Substitutions in a minibinder designed against CheW

Target, the chemotaxis protein CheW from Myxococcia: MAEPRAAGDDRIVQLAAFRVGDQGYVIDIMRIREIVNPQKLTAVPGTSPLIEGVINLRGVIIPMLDLRKRFALPPAPRTRTTKFVIVSLDRRLMGIIVDEMLEVVRLPRSMLKPAPGMAGRKEQGLVVGMCQWQENLLLLLDLKKVLAPAFLELDDTSAGDATGKE

Starting binder, 79 residues: DDELREDFLRLLEFLIRYFDENDDDEDSFAIFPAQLMMARADQYEEAEREGIDFGLSEEDRRRYREAKRKARRRLRRAR

Predicted structure:
């Protein structure tokens, strides 16, 4: 009935899909800078327990958040499918640890729905949308909220570090 | 702007390195980097058609074409 906005109001969005535990999630593919296999993390005393540690990626110190811990899921050993996903947010490089990268999902923006039924889930407040993809429910993460512990703990580092920034 | 160009070049360098180091790898993870390369290539080429100049050197353009070729090959092998 209502005429769609003729200027392509149902634009195709591209999302990177990944798994954490038994649940699929998506983020905007434009946020991804690099994906690497797991490497040794250097713990940083005094940071949030949600920060697993940092990696040194060609001279840039990048904090890594374990999404299983962020979502309060049971710990699990890392496997051959585990990936470190380096993202850019607010001009900072940060990383998330995911159990498996899946695929790039392409769908009309209108297929992204609000996620109002998240009450009681540990991801509550961290998910801003959802979509059905091949009969699977994928949850769109609010990366800014997911990564907020890294922003608050590592203010002024040189991939965010004031001591190294000078 | 310069930040957007540098972000694009870093992603492109990651993809080039990935395919150089994993050219013979048929495992399932190889499909996602190929999909990522093609998605970012589409965005880059659309921006160029709309007049954005990323300032790529001839060497970077060669690397870009090579990365696209490798990504397409990987996707053909998958299906």
């Amino acid at each position: 009935m209502a005429e769609p906005r003729a200027a392509g109001d149902d634009r195709i969005v591209q999302l990177a899909a990944f798994r954490v535990g038994d649940q699929g999630y998506v983020i905007d593919i434009m946020r991804i800078r690099e994906i690497v296999n797991p490497q040794k993390l250097t713990a940083v005393p005094g940071t949030s327990p949600l920060i697993e540690g940092v990696i040194n990626l060609r001279g840039v110190i990048i904090p890594m958040l374990d999404l299983r811990k962020r979502f309060a899921l049971p710990p699990a050993p890392r496997t051959r499918t585990t990936k470190f996903v380096i993202v850019s947010l607010d001009r900072r490089l940060m990383g998330i640890i995911v159990d498996e990268m899946l695929e790039v999902v392409r769908l009309p923006r209108s297929m992204l729905k609000p996620a109002p039924g998240m009450a009681g889930r540990k991801e509550q407040g961290l998910v801003v949308g959802m979509c059905q993809w091949q009969e699977n429910l994928l949850l769109l993460l609010d990366l800014k909220k997911v990564l907020a512990p890294a922003f608050l703990e590592l203010d002024d580092t040189s991939a965010g570090d004031a001591t190294g920034k000078e | 702007d310069d930040e957007l160009r540098e972000d694009f070049l870093r992603l492109l360098e990651f993809l080039i390195r990935y395919f150089d180091e994993n050219d013979d790898d048929e495992d399932s993870f190889a499909i996602f980097p190929a999909q990522l390369m093609m998605a970012r290539a589409d965005q880059y080429e659309e921006a160029e058609r709309e007049g954005i100049d990323f300032g790529l050197s001839e060497e970077d353009r060669r690397r870009y074409r090579e990365a696209k070729r490798k990504a397409r090959r990987r996707l053909r092998r998958a299906r």

The site comprised target strand residues A16, R33, E34, I35, K83, M101, E103 and V104, helical residues I29 and M30, and loop residues I32, R58 and R91. Binder helix 1 lay along the charged part, pairing E3 with target R91, D7 with target R33 and R17 with target E34. Helix 2 covered the more hydrophobic part, from target I35 and M101 to target M30.

All structures were predicted, and effects on binding were computed from them rather than measured. Each mutant was built on and compared with the current lead, initially the starting binder. Residues belong to the binder unless marked as the target's.

(1) F to L at position 32 was combined with Q to N at position 43, both in helix 2. F32 had rested among target A16, I32, I35, M101, E103 and V104, and Q43 against target M30. The mutant ranked worse and was dropped. It could not be placed reliably on the target, so its contacts were unknown. Leucine may have underfilled the space occupied by the ring, although N43 could also have contributed.

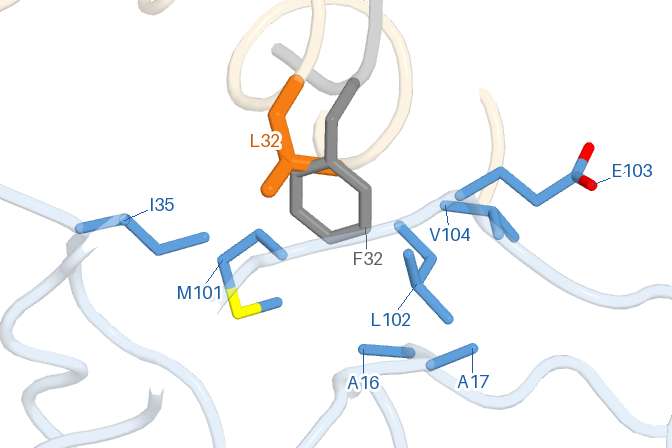
F to L at position 32 near target A16, I35, M101 and V104, with the old side chain gray, the new one orange and target residues blue. Here and below, any dashes link polar atoms that lie close in one sampled model; some don't hold up in repeat predictions, and the text doesn't count them.

(2) Helix 1 received F to W at position 14, where phenylalanine had lain against target E34 and I35. Predicted affinity rose, and the mutant became the current lead. W14 met the same residues, suggesting that its larger ring covered this stretch of strand more fully.

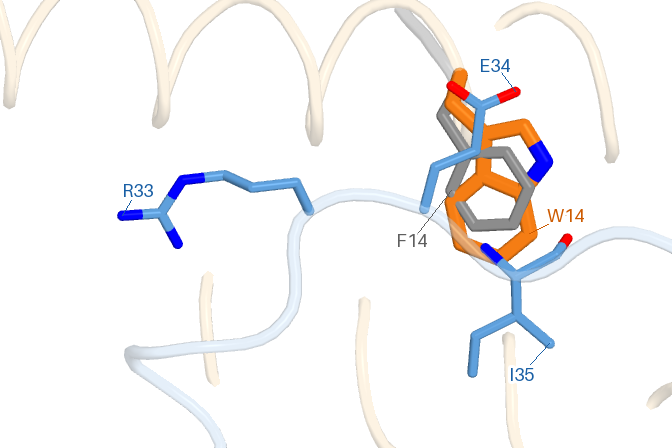
F to W at position 14, with target R33, E34 and I35.

(3) L to F at position 11 in helix 1 accompanied E to D at position 50 in helix 2. L11 had leaned on target R33, whereas E50 had no persistent partner. The modelled interaction got stronger, and both substitutions were carried forward. F11 only grazed target I32 and R33, as D50 did target R11. Such faint contacts did not explain the gain or show which substitution produced it.

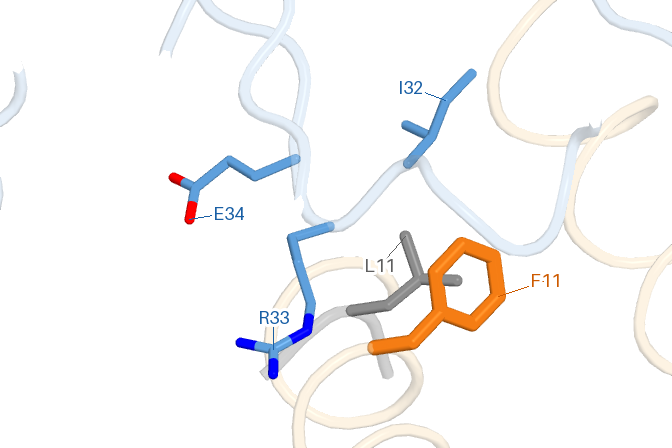
L to F at position 11, with target I32, R33 and E34.

(4) The substitution was R to G at position 10 in helix 1. R10 had been close to target R33 in the starting binder but held no stable contact in the current lead. This mutant ranked better and was adopted. G10 made only marginal contact with target R33. Removing a positive charge near that arginine may have eased repulsion or crowding, enough to outweigh glycine's usual cost in a helix.

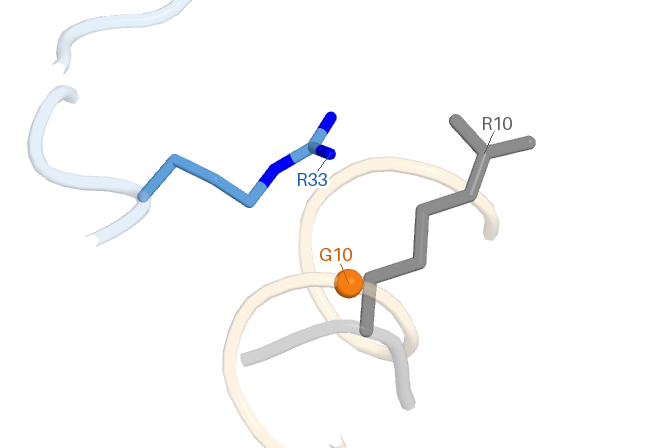
R to G at position 10, with target R33.

(5) F to I at position 11 was paired with Q to M at position 43. F11 had brushed target I32 and R33, and Q43 had contacted target M30. Predicted affinity fell, so the current lead stood. I11 settled against target R33 and M43 against target I29 and M30, but R17, F32 and L36 lost contact with target R58, L102 and I32, respectively. Those losses may have outweighed the closer local packing.

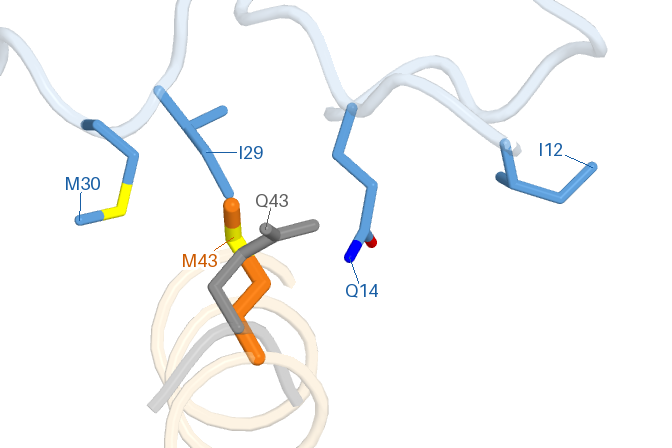
Q to M at position 43, with target I12, Q14, I29 and M30.

(6) This mutant carried R to K at position 40 and Q to F at position 43 in helix 2, with L to F at position 56 in a loop. R40 had lain against target I29 and M30 and hydrogen-bonded to the backbone of target I32. Q43 had touched target M30, and L56 had no regular partner. The modelled interaction strengthened, and all three were kept. K40 hydrogen-bonded to the backbone of target I29 and I32, F43 and its neighbor Y44 both met target M30, and F56 stayed unengaged. Backbone bonding and aromatic cover of the methionine were plausible causes, but neither was isolated.

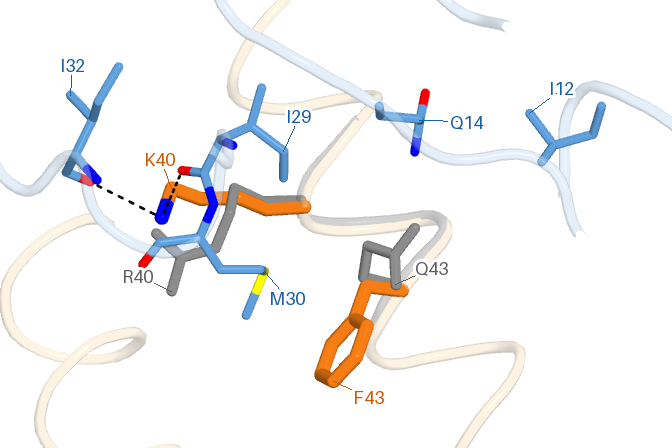
R to K at position 40 and Q to F at position 43, with target I29, M30 and I32.

(7) F to M at position 11, R to W at position 17 and R to M at position 49 were made together. F11 had skimmed target I32 and R33, R17 had abutted the like-charged target R58, and R49 had grazed target M1. The mutant ranked worse and was set aside. M11 kept the light contacts, but W17 and M49 found no lasting ones. Despite some new packing, K40 lost its hydrogen bond to target I29 and E46 its salt bridge to target R11, which may have outweighed any relief of repulsion.

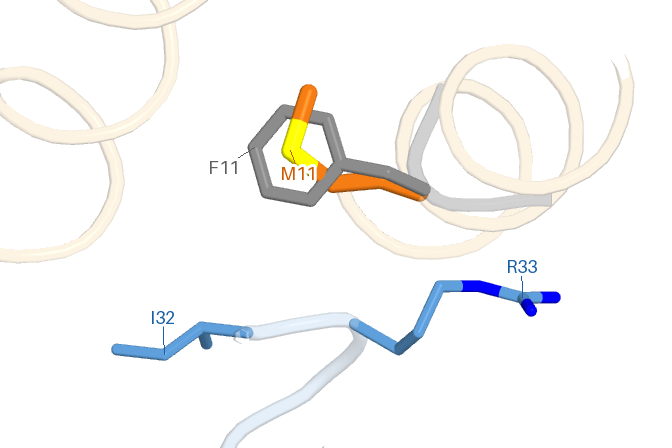
F to M at position 11, with target I32 and R33.

(8) Helix 2 received F to E at position 29, F to Y at position 43 and E to Q at position 46. F29 had covered target I35, K83 and M101, F43 had met target M30, and E46 had paired with target R11. Predicted affinity was essentially unchanged, and the current lead was retained. E29 formed a salt bridge with target K83, Y43 stayed on target M30, and Q46 disengaged. The new ion pair may have offset what was lost.

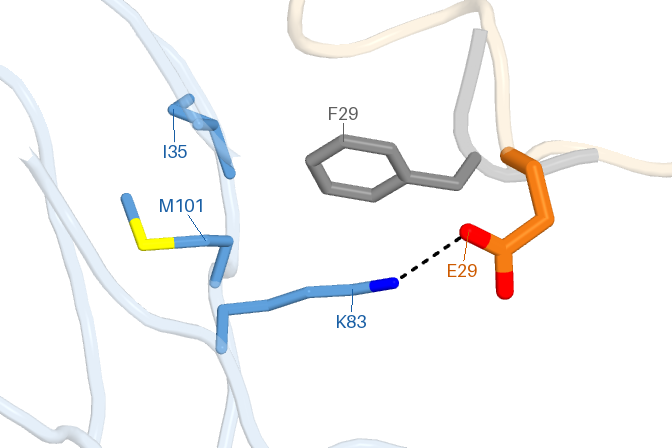
F to E at position 29, with target I35, K83 and M101.

(9) D to E at position 42 lengthened a helix 2 side chain that had only just reached target Q14 and R106. The mutant ranked about level with the current lead and was not kept. E42 gained a salt bridge to target R106, perhaps worth little once the costs of desolvating and ordering the side chains were paid.

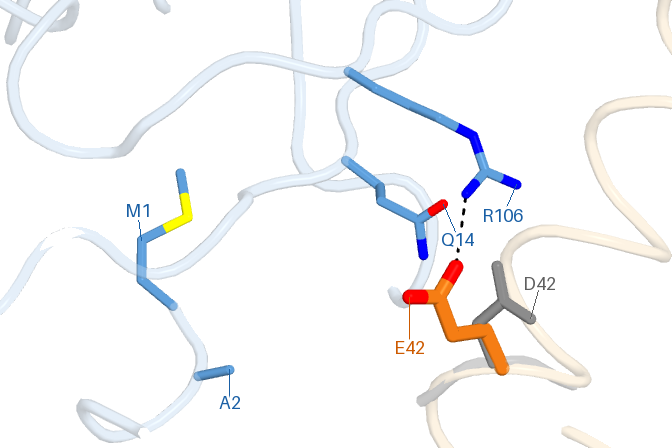
D to E at position 42, with target Q14 and R106.

(10) F to R at position 11 came with R to E at position 49. The old contacts were light, F11 with target I32 and R33, and R49 with target M1. Predicted affinity fell sharply, and the mutant was discarded. R11 of the binder lay against target M30 and R33 and hydrogen-bonded to the former's backbone, while E49 had no stable partner. Although other contacts formed, E3 lost target R91 and D7 lost target S88. A positive charge beside target R33 may have disturbed helix 1, though E49 could have shared responsibility.

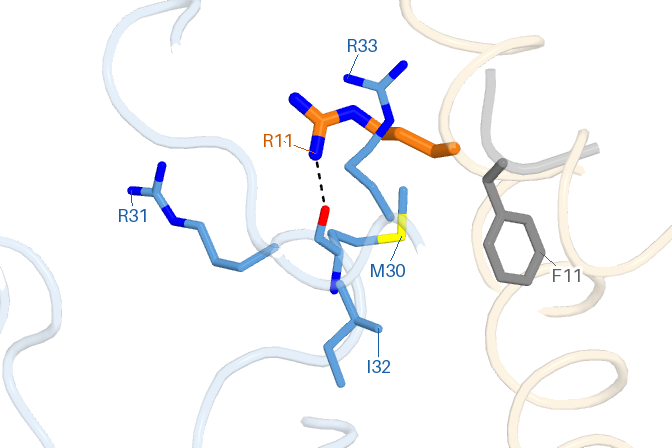
F to R at position 11, with target M30, R31, I32 and R33.

(11) Q to R at position 35, D to Q at position 42 and E to L at position 46 were combined in helix 2. Q35 had contacted target V104 and hydrogen-bonded to its backbone, D42 had brushed target Q14 and R106, and E46 had paired with target R11. The modelled interaction became much weaker, and none was kept. R35 merely grazed target E103 and V104, Q42 retained the faint contacts, and L46 lost the salt bridge. The binder shifted, separating A39 from target Q14 and I29. Losing both polar links while becoming more positive near target arginines probably unseated the helix.

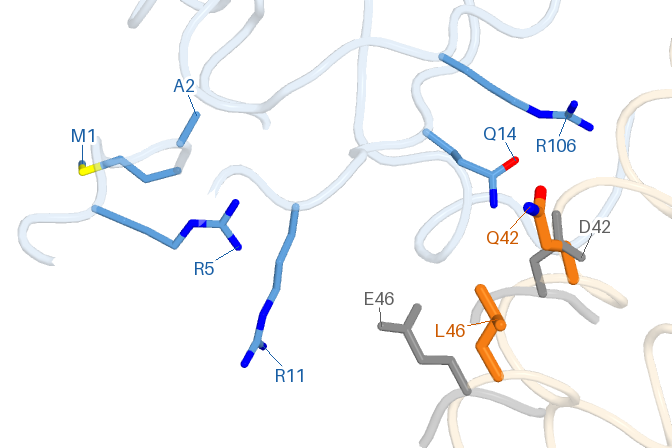
D to Q at position 42 and E to L at position 46, with target R11, Q14 and R106.

(12) D to E at position 23, in a loop, joined D to E at position 42 and Y to I at position 44. D23 had no consistent partner, D42 had skimmed target Q14 and R106, and Y44 had rested on target M30. The ranking hardly moved, leaving the current lead in place. E23 stayed unengaged, E42 paired with target R106, and I44 scarcely reached target M30. New contacts, including L4 with that methionine, may have compensated for the missing ring.

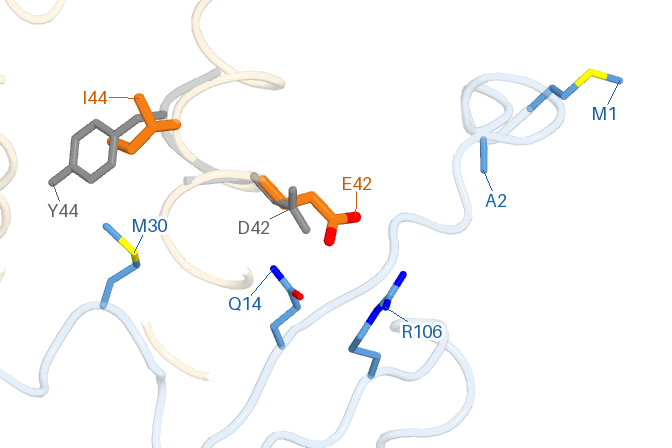
D to E at position 42 and Y to I at position 44, with target Q14, M30 and R106.

(13) E to L at position 26 altered a loop residue with no lasting target contact. Predicted affinity stayed about the same, and the substitution was not retained. L26 also made no such contact, which probably explained the tolerance.

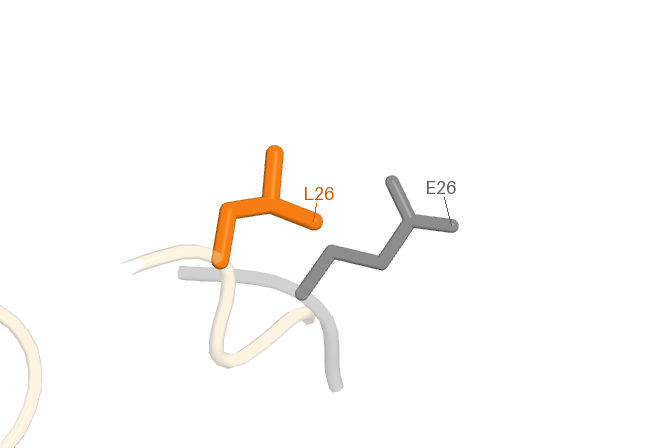
E to L at position 26, with no target residue near enough to be drawn.

(14) A to L at position 39 enlarged a helix 2 residue that had sat against target Q14 and I29, its backbone hydrogen-bonded to the glutamine. The mutant ranked far worse and was rejected. No reliable binding arrangement emerged. Alanine likely occupied a tight space where leucine kept the helix from seating.

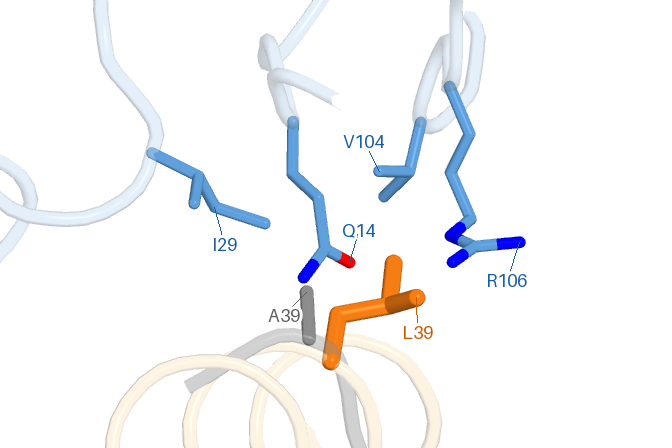
A to L at position 39, with target Q14, I29, V104 and R106.

(15) This mutant combined F to L at position 11, W to Y at position 14 and K to R at position 40. F11 had grazed target I32 and R33, W14 had covered target E34 and I35, and K40 had bonded to the backbone of target I29 and I32. The modelled interaction weakened, and the current lead remained. L11 and Y14 kept their predecessors' partners, with Y14 adding a hydrogen bond to the backbone of target I35. R40 lay against target I29 and M30 but bonded only to target I32. Elsewhere, E3 and D7 lost hydrogen bonds to target R91 and S88, respectively. These losses or the smaller ring at position 14 could have been responsible.

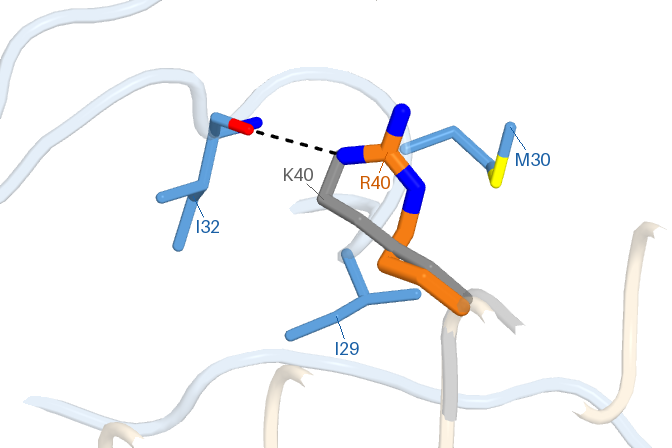
K to R at position 40, with target I29, M30 and I32.

(16) D to E at position 42 and Y to I at position 44 were tested without the loop substitution. D42 had lightly touched target Q14 and R106, and Y44 had lain on target M30. Predicted affinity showed no clear change, and neither was carried forward. As in mutant 12, E42 paired with target R106, and L4 met target M30 as I44 drew away, again suggesting an even trade.

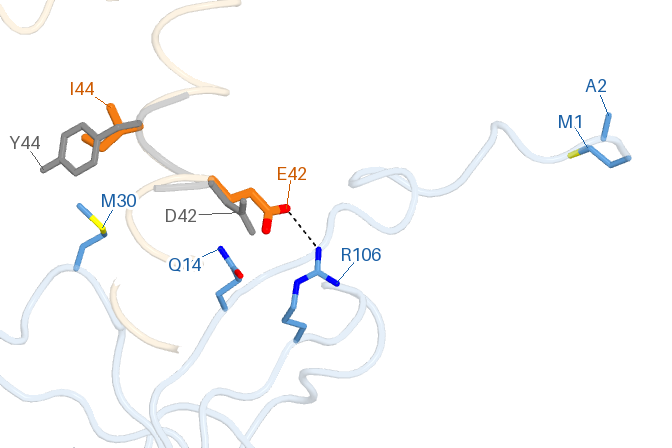
D to E at position 42 and Y to I at position 44, beside target Q14, M30 and R106.

(17) K to Q at position 70 removed a charge from helix 3, at a residue without sustained target contact. The mutant ranked about the same and was not adopted. Q70 likewise stayed off the interface. The salt bridge from E46 to target R11 disappeared, for no evident structural reason and at no apparent cost.

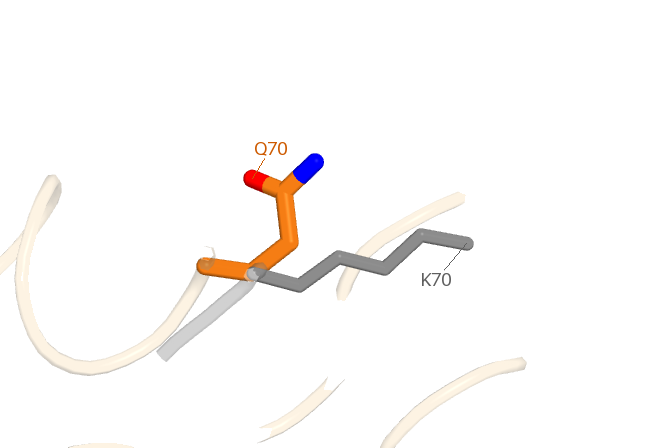
K to Q at position 70, with no target residue close enough to be shown.

The best design overall was mutant 6: DDELREDFLGFLEWLIRYFDENDDDEDSFAIFPAQLMMAKADFYEEAERDGIDFGFSEEDRRRYREAKRKARRRLRRAR

It carried G10, F11, W14, K40, F43, D50 and F56, ranked far better than the starting binder, and had a confidently predicted interface.

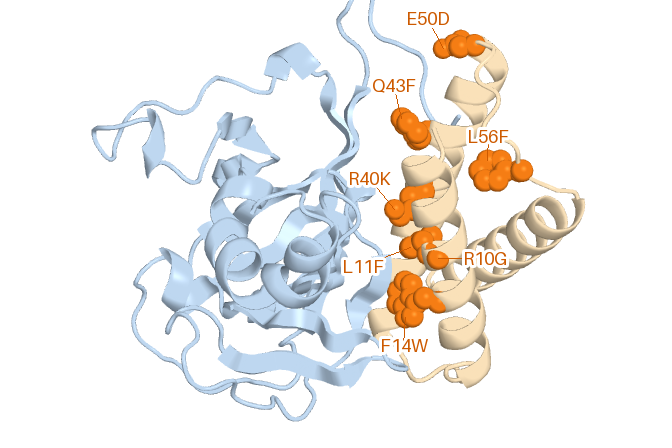
The final complex, with the target pale blue, the binder pale orange and side chains that differ from the start as orange spheres.

On helix 1, the predictions favored tryptophan at position 14, over target E34 and I35, and glycine rather than arginine at position 10, near target R33. Only these gains were isolated. Phenylalanine appeared preferable at position 11, since every mutant replacing it ranked worse, though each carried other substitutions. Acidic E3 and D7 held this helix against target R91, R33 and S88.

On helix 2, the predictions favored a large aromatic residue at position 32, against the target strands, and a small one at position 39, with hydrophobic L36 between them. The preferred combination also had Q35 and K40 hydrogen-bonding to the target backbone and an aromatic ring at position 43 on target M30. Positions 29, 42 and 44 tolerated some change, salt bridges to target R106 and R11 seemed to add little, and substitutions at positions 23, 26 and 70 brought no gain. The predictions argued against bulk at position 39 and, less directly, against shrinking position 32, placing positive charge beside target R33, or removing the polar links at positions 35 and 46 together.